# Antibody Fv substitutions against an Acidobacteriota ribonuclease P protein

The starting design was an antibody Fv that sat across a helix and neighbouring strands of the ribonuclease P protein component from Acidobacteriota. All structures and outcomes here were computed, and none was measured in an assay.

Target: MRHTLRPHERVRRRPEFLQAYEQGRKHHARFMTMFARECSLPAARLGVSATRKFGPAVVRNRAKRRARELFRHHKPMPGVDLVIIPRRGFDTVAFQELVTDFLSALRRLRVRVVANEGMAT

Starting design: VH: EVQLQQSGAELVKPGASVKLSCKASGYIIEYYATHWVKQRPGQGLEWIGLILLLLDMSYYNEKFKTRATLTVDKSSSTAYMQLSSLTSEDSAVYYCARRASETGTAHLDVWGTGTTVTVSS VL: QIVLTQSPALMAASPGEKVTITCSVSSSISTNFLHWYQQKSETSPKPWIYGASNLASGVPIRFSGSGSGTSYSLTISSLEAEDAATYYCQQSQQLPATFGGGTKLEIK

Here is the predicted structure of the unmutated complex.
């Protein structure tokens, strides 16, 4: 059975998304805008902000699933809140292109990735 | 060059509304929070609120929440603040300011020229 | 909300003197989120020091910032006439953003 993100690995509330913007570093990548905020939590967390301007619910849900997959395979070290805002093409482009874009964004934001990324359970 | 140009001085009567403009140049306004700050003559700085289109969010100081409305027109790169039910206490200079995004500090790195609002009968 | 208290509210000093302005914060914050702005009469505030100790672009090296937790300061090592202004501290760690009441610095 495929694993989903656990509740403690998610940024869920709108004030937390704003906090990640206000206190984090930002990078505009090809298919996503990314914020990274350092925090004291014992886990890395992912928030995905796909508004109605991005597309209908089916499109937004697809983007959220792809963002969670990126995060599972290339999980940041604990102590960061990561927010992804999908841009045009995020929901449709080949997944490997998203991986390249995601990893490049992490490097520009100085976010370290766990050495055994995505291999667990 | 990054700049914020604000609209000219306003002379208004008590009970009226005013809509102040703040035109951004040299950057994409959607990606930066725009803050608004009030300064009465001879007084300090009072934070009004912010708007960030990237997350489709606004946040207001409770003191202004019922009378102030923040908007952004992406196509004209212009932020607006509407303030209603004006009293003499609203006579002030109003600044817009851009929140820094690249440093992870959230300071206000670019300030507008200011708009003086005078409320008199 | 986080309250910032500046001291002194008003001061005067002679050219060449060392000047220190303080900002007390009602609860501990990270140094990344304490900032200083300079405002001269009838002009917009200017970013001056950000993240407690980083000088904004164009700020003379005679200015410095320090502090941590609940206590921060701005220091001018040798006062010059153009330094006459009002200085505000600001915190950006928690919304609503808040400013100190200001320190008006005058030249004797």
């Amino acid at each position: 059975m495929r694993h989903t993100l656990r509740p403690h690995e998610r940024v869920r509330r709108r004030p937390e998304f704003l906090q990640a913007y206000e206190q984090g570093r930002k990078h505009h990548a090809r298919f996503m805008t990314m914020f990274a905020r350092e925090c004291s939590l014992p886990a890395a967390r992912l928030g995905v902000s796909a508004t109605r301007k991005f597309g209908p619910a089916v499109v937004r849900n697809r983007a959220k699933r792809r963002a969670r997959e990126l995060f599972r395979h290339h999980k940041p070290m604990p102590g960061v809140d990561l927010v992804i805002i999908p841009r045009r093409g995020f929901d449709t482009v080949a997944f490997q292109e998203l991986v390249t874009d995601f990893l490049s964004a992490l490097r520009r934001l100085r976010v370290r990735v766990v050495a055994n990324e995505g291999m667990a359970t | 060059e990054v700049q914020l140009q604000q609209s000219g001085a306003e002379l208004v009567k008590p009970g009226a509304s005013v809509k102040l403009s703040c035109k951004a140049s040299g950057y994409i306004i959607e990606y930066y929070a725009t803050h608004w700050v009030k300064q009465r003559p001879g007084q300090g700085l009072e934070w009004i609120g912010l708007i960030l289109l990237l997350l489709d969010m606004s946040y207001y100081n409770e003191k202004f929440k019922t009378r102030a409305t923040l908007t952004v027109d992406k196509s004209s790169s212009t932020a607006y603040m509407q303030l209603s039910s004006l009293t003499s206490e609203d006579s002030a200079v109003y600044y817009c300011a851009r929140r820094a995004s690249e440093t992870g500090t959230a300071h206000l790195d670019v300030w507008g020229t200011g708009t003086t609002v005078t409320v008199s009968s | 909300q986080i309250v910032l208290t500046q001291s002194p509210a008003l001061m005067a000093a002679s050219p060449g003197e060392k000047v220190t302005i303080t900002c007390s914060v009602s609860s501990s914050i990270s140094t990344n989120f304490l900032h200083w702005y300079q405002q001269k009469s009838e002009t917009s505030p200017k970013p001056w020091i950000y993240g407690a100790s980083n000088l904004a672009s164009g700020v003379p090296i005679r200015f410095s910032g320090s502090g941590s937790g609940t206590s921060y300061s701005l220091t001018i090592s040798s006062l010059e006439a153009e330094d006459a202004a009002t200085y505000y501290c600001q915190q950006s760690q928690q919304l609503p953003a808040t400013f100190g009441g200001g320190t008006k610095l005058e030249i004797k």

Numbering runs sequentially along each heavy (HC) and light (LC) chain. CDR-H2 laid HC Leu52, Leu54, Leu55 and Met57 over a hydrophobic patch formed by target Phe17, Leu18, Tyr21, Phe35 and Ile85. CDR-H3 met target Glu22 and Lys26, while the LC reached target Leu18 and Gln23. Each round was compared with the parent sequence, the best design up to that point.

## Round 1: HC Leu54 to Trp

HC Leu54, in CDR-H2, rested on target Phe35 and Ile85. Trp scored far below the parent sequence. No reliable pose emerged, perhaps because the indole was too bulky for this spot.

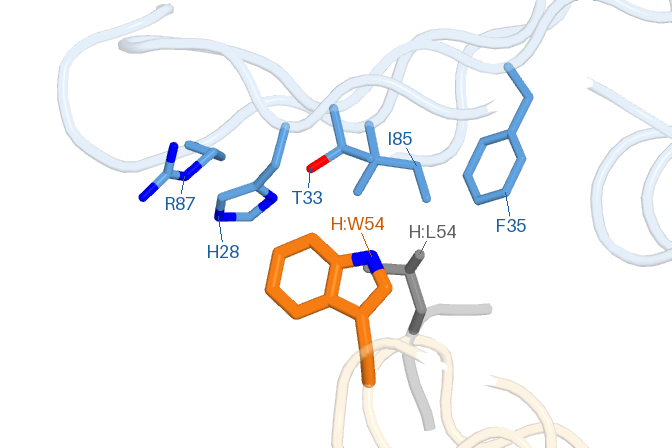
HC Leu54 to Trp near target Phe35 and Ile85, with the old side chain gray, the new one orange and target residues blue. Throughout, dashed lines are the polar contacts of just the one model drawn; some don't hold up in repeat predictions, and the text doesn't count them.

## Round 2: LC Ala97 to Lys

LC Ala97, in CDR-L3, had no stable target contact. The substitution scored above the parent sequence and was kept. Lys took over the salt bridge to target Glu22 from HC Arg99, probably because its long, positive side chain spanned a gap that Ala could not.

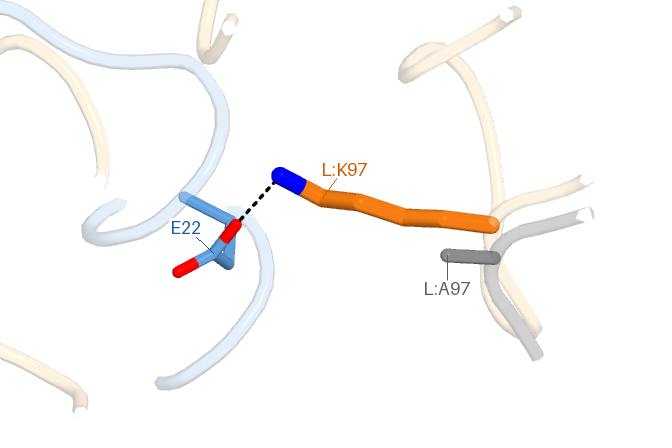
LC Ala97 to Lys with target Glu22.

## Round 3: HC Ser101 to Asn

HC Ser101, in CDR-H3, only grazed target Lys26. With Asn, the design scored far below the parent sequence. It had no dependable pose, leaving no contacts to explain the drop.

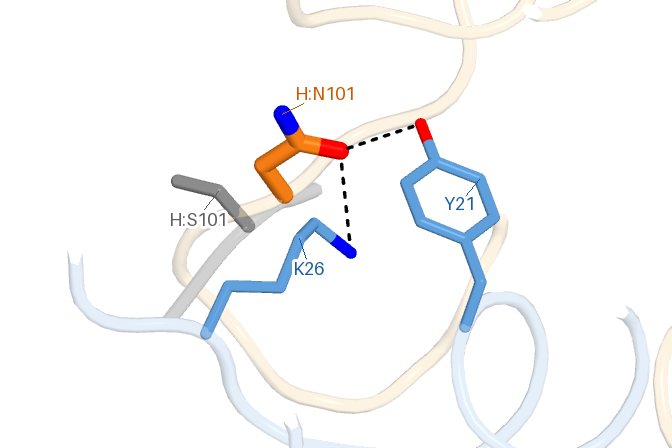
HC Ser101 to Asn with target Tyr21 and Lys26.

## Round 4: HC Arg99 to Thr, LC Gln93 to Asn

HC Arg99, in CDR-H3, hydrogen-bonded to the backbone of target Tyr21, Glu22 and Gly24 and lay near target Lys26. LC Gln93, in CDR-L3, made a backbone hydrogen bond with target Gln23. The pair scored far above the parent sequence and replaced it.

HC Thr99 packed against target Tyr21 and Glu22 and hydrogen-bonded to the latter, while LC Asn93 preserved the backbone bond. Removing a positive charge beside target Lys26 plausibly helped, though neither substitution was tested alone.

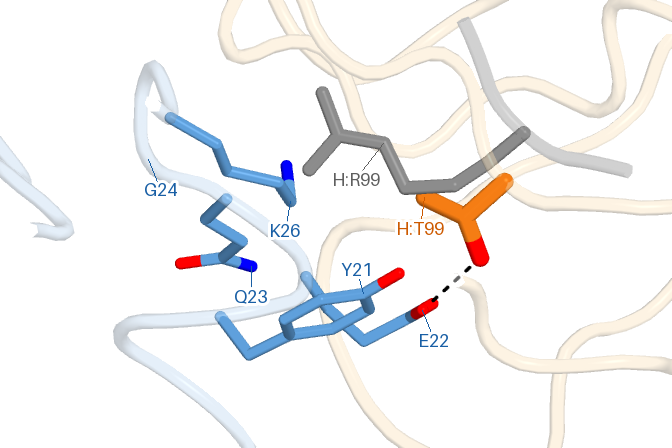
HC Arg99 to Thr with target Tyr21, Glu22 and Lys26.

## Round 5: HC Leu50 to Gln, HC Leu55 to Thr

In CDR-H2, HC Leu50 leaned on target Leu18, and HC Leu55 covered target Phe17, Phe35 and Ile85. This variant came in far below the parent sequence. The pose shifted, with HC Gln50 hydrogen-bonding to target Glu22 and HC Thr55 meeting target Tyr21. These polar replacements probably gave up too much hydrophobic burial.

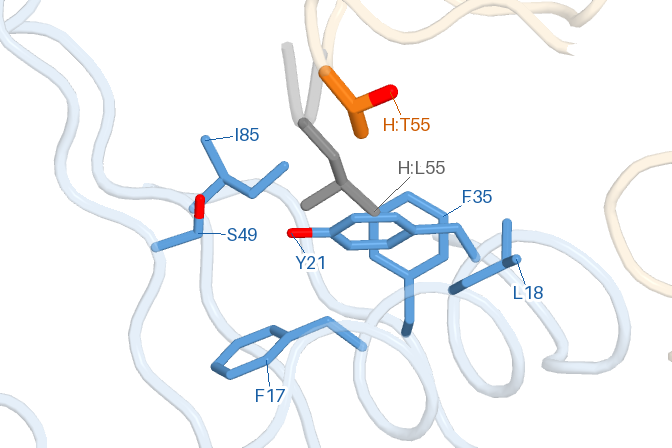
HC Leu55 to Thr with target Phe17, Tyr21, Phe35 and Ile85.

## Round 6: HC Tyr32 to Asn, LC Lys97 to Thr

HC Tyr32, in CDR-H1, brushed target Tyr21, and LC Lys97 paired with target Glu22. Together the substitutions scored below the parent sequence. HC Asn32 remained marginal and LC Thr97 made no lasting contact, making the lost salt bridge the likelier cause.

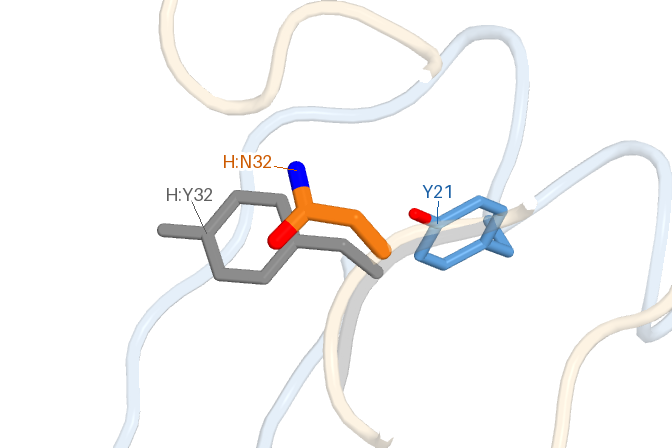
HC Tyr32 to Asn with target Tyr21.

## Round 7: HC Leu54 to Phe, HC Glu102 to Gln, LC Ser92 to Leu

HC Leu54 contacted target Tyr21, Phe35 and Ile85, HC Glu102 (CDR-H3) skimmed target Arg25, and LC Ser92 (CDR-L3) had a backbone hydrogen bond with target Gln23. The trio scored far below the parent sequence.

In a shifted pose, HC Gln102 lay against target Lys26 and LC Leu92 kept the backbone bond, but HC Phe54 scarcely reached target Ile85. As with Trp, an aromatic ring may have fitted poorly there.

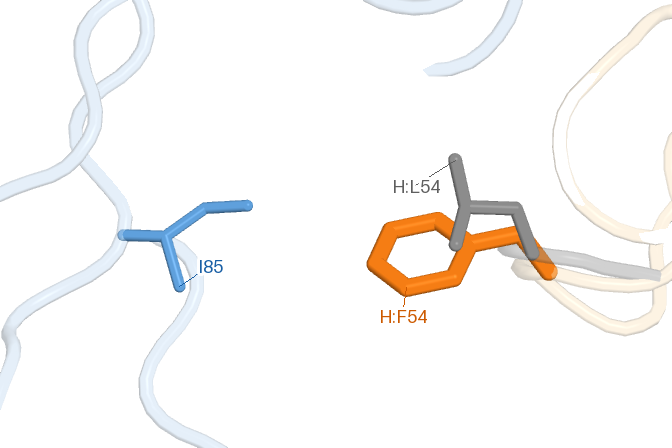
HC Leu54 to Phe with target Ile85, the old binder overlaid on the new pose.

## Round 8: HC Tyr31 to Val, HC Leu54 to Ile, LC Phe33 to Leu

HC Tyr31 (CDR-H1) touched target His28 and made a backbone hydrogen bond with target Tyr21. HC Leu54 sat on the hydrophobic patch, and LC Phe33 (CDR-L1) on target Gln23. The result was about level with the parent sequence, which stayed.

HC Val31 and LC Leu33 retained those contacts, and HC Ile54 settled on target Thr33 and Ile85. A Leu-sized aliphatic side chain seemed tolerable at HC position 54.

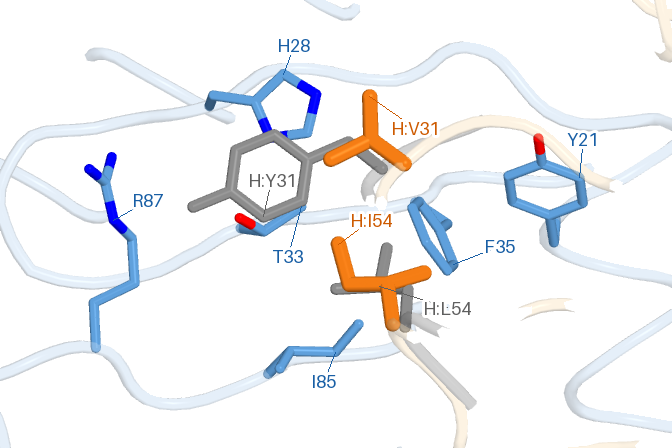
HC Leu54 to Ile and HC Tyr31 to Val with target Tyr21, His28, Thr33 and Ile85.

## Round 9: HC Leu55 to Trp, LC Lys97 to Asn

HC Leu55 lay on target Phe17, Phe35 and Ile85, and LC Lys97 bridged to target Glu22. The design fell far below the parent sequence. The pose moved, HC Trp55 traded target Phe17 for Tyr21, and LC Asn97 held no steady contact. Added bulk, lost charge or both could have been responsible.

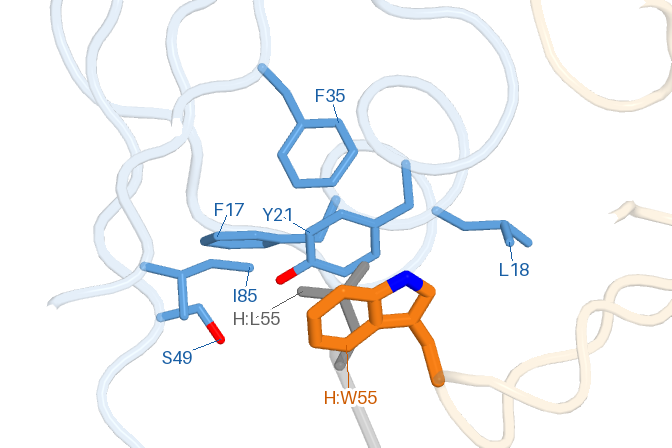
HC Leu55 to Trp with target Phe17, Tyr21, Phe35 and Ile85.

## Round 10: HC His35 to Phe, HC Leu50 to Val, HC Leu52 to Val

HC His35 (CDR-H1) lightly touched target Glu22, while HC Leu50 and Leu52 packed against target Leu18 and Tyr21, respectively. These substitutions scored far below the parent sequence.

HC Val52 stayed on target Tyr21, but HC Val50 left target Leu18 and HC Phe35 found no steady partner. HC Thr99 also lost target Glu22. The shorter valines may have underfilled the interface.

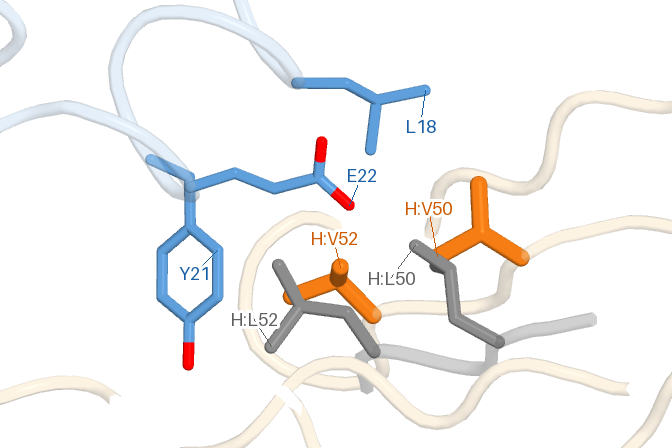
HC Leu52 to Val and HC Leu50 to Val with target Leu18, Tyr21 and Glu22.

## Round 11: HC Leu52 to Thr

HC Leu52 rested against target Tyr21. Thr scored below the parent sequence. It kept that contact and added a hydrogen bond, but backbone bonds from HC Asp56 to target Arg14 and HC Ala106 to target Glu22 disappeared. Like Val, Thr may have been too short.

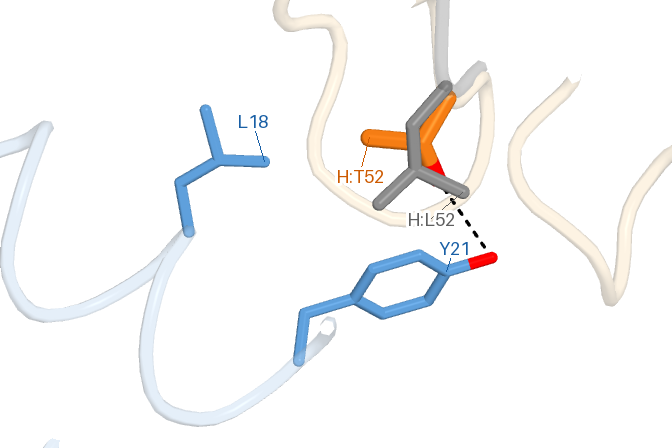
HC Leu52 to Thr with target Leu18 and Tyr21.

## Round 12: HC Ser101 to Asn, LC Phe33 to Tyr, LC Leu95 to Phe

HC Ser101 skirted target Gly24, Arg25 and Lys26. LC Phe33 touched target Gln23, and LC Leu95 (CDR-L3) touched target Leu18. Scoring above the parent sequence, all three were carried forward.

LC Phe95 spread across target Pro15, Leu18 and Gln19, and LC Tyr33 stayed on target Gln23. HC Asn101 packed against target Lys26 and made a backbone hydrogen bond with it. Broader coverage probably helped, though no substitution was isolated. Given round 3, Asn's effect apparently depended on the surrounding sequence.

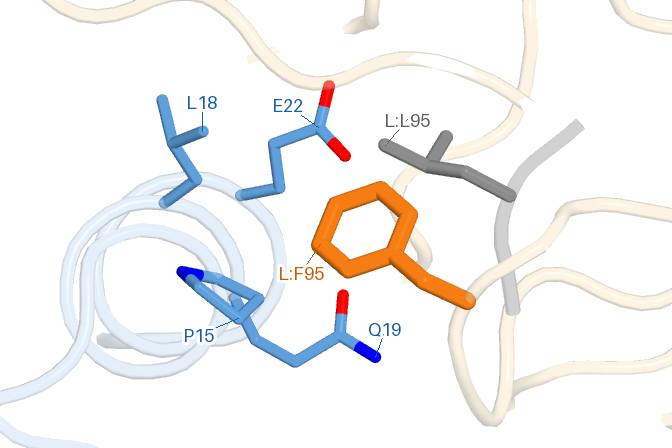
LC Leu95 to Phe with target Pro15, Leu18 and Gln19.

## Round 13: HC Ala33 to Val, HC Ser58 to Asp, HC Tyr59 to Leu

HC Ala33 (CDR-H1) grazed target Glu22. In CDR-H2, HC Ser58 brushed target Arg14 and Leu18, and HC Tyr59 lay on target Pro15. The variant scored roughly even with the parent sequence and was not kept.

HC Val33 packed against target Glu22, HC Asp58 formed a salt bridge with target Arg14, and HC Leu59 added target Leu18, which HC Leu55 lost. The contacts did not explain the lack of gain.

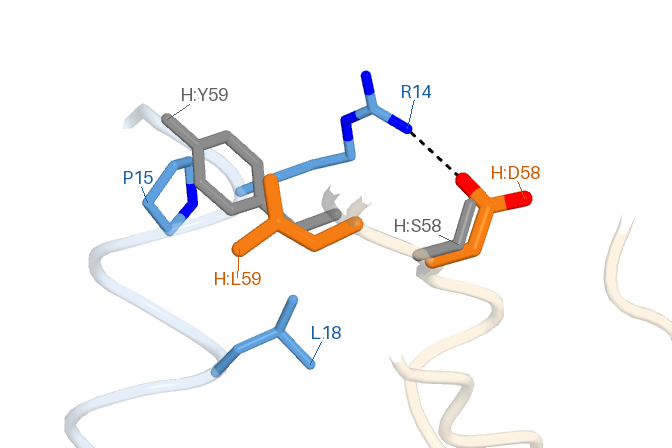
HC Tyr59 to Leu and HC Ser58 to Asp with target Arg14, Pro15 and Leu18.

## Round 14: HC Asn101 to Asp

HC Asn101 held target Lys26 through packing and a backbone hydrogen bond. Asp scored below the parent sequence. Despite its complementary charge, it made no stable contact, perhaps because a carboxylate is costlier to shield from water than an amide.

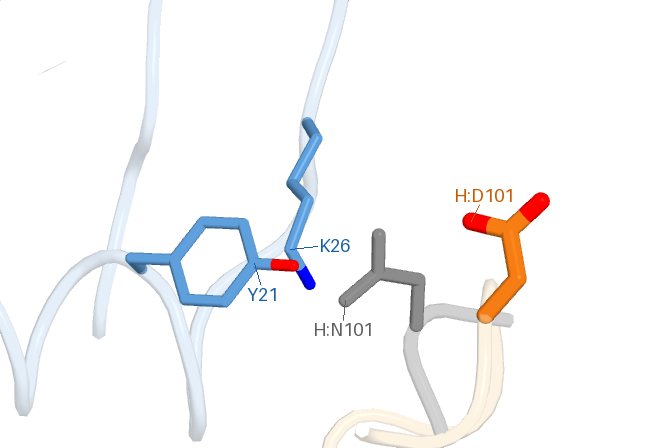
HC Asn101 to Asp with target Tyr21 and Lys26.

## Round 15: HC His35 to Phe, HC Asn101 to Tyr

HC His35 now hydrogen-bonded to target Glu22, and HC Asn101 lay against target Lys26. The pair scored on a par with the parent sequence, which was retained.

HC Tyr101 kept the target Lys26 contacts, reached target Tyr21 and hydrogen-bonded to target His28. HC Phe35 and Thr99 had no hold on target Glu22, so gains and losses may have cancelled.

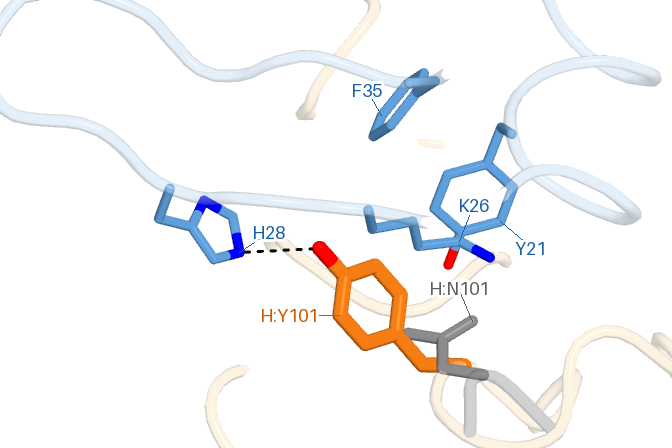
HC Asn101 to Tyr with target Tyr21, Lys26 and His28.

## The final design

The round 12 design was best overall and scored far above the start, with a confidently predicted interface. It carried HC Thr99 and Asn101 and LC Tyr33, Asn93, Phe95 and Lys97.

Final sequence: VH: EVQLQQSGAELVKPGASVKLSCKASGYIIEYYATHWVKQRPGQGLEWIGLILLLLDMSYYNEKFKTRATLTVDKSSSTAYMQLSSLTSEDSAVYYCARTANETGTAHLDVWGTGTTVTVSS VL: QIVLTQSPALMAASPGEKVTITCSVSSSISTNYLHWYQQKSETSPKPWIYGASNLASGVPIRFSGSGSGTSYSLTISSLEAEDAATYYCQQSNQFPKTFGGGTKLEIK

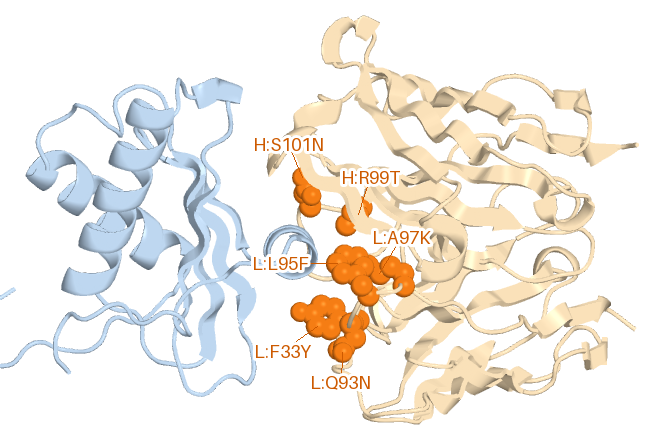
The final complex, with the target pale blue, the binder pale orange and side chains differing from the start as orange spheres.

## What this target wants from a binder

The predictions favored medium-sized aliphatic side chains over target Phe17, Leu18, Tyr21, Phe35 and Ile85, supplied by Leu at HC positions 50, 52, 54 and 55. Designs with aromatics at 54 or 55, or shorter or polar residues at 50, 52 or 55, all fared worse, although most carried several substitutions.

Around target Glu22, they favored a positive charge from LC Lys97, accompanied by hydrogen bonds from HC Thr99 and His35. Beside target Lys26, neutral residues appeared preferable to HC Arg99 or Asp101. The best design also placed aromatic LC Phe95 over target Pro15, Leu18 and Gln19. Extra contacts alone, even a salt bridge to target Arg14, did not guarantee stronger predicted binding.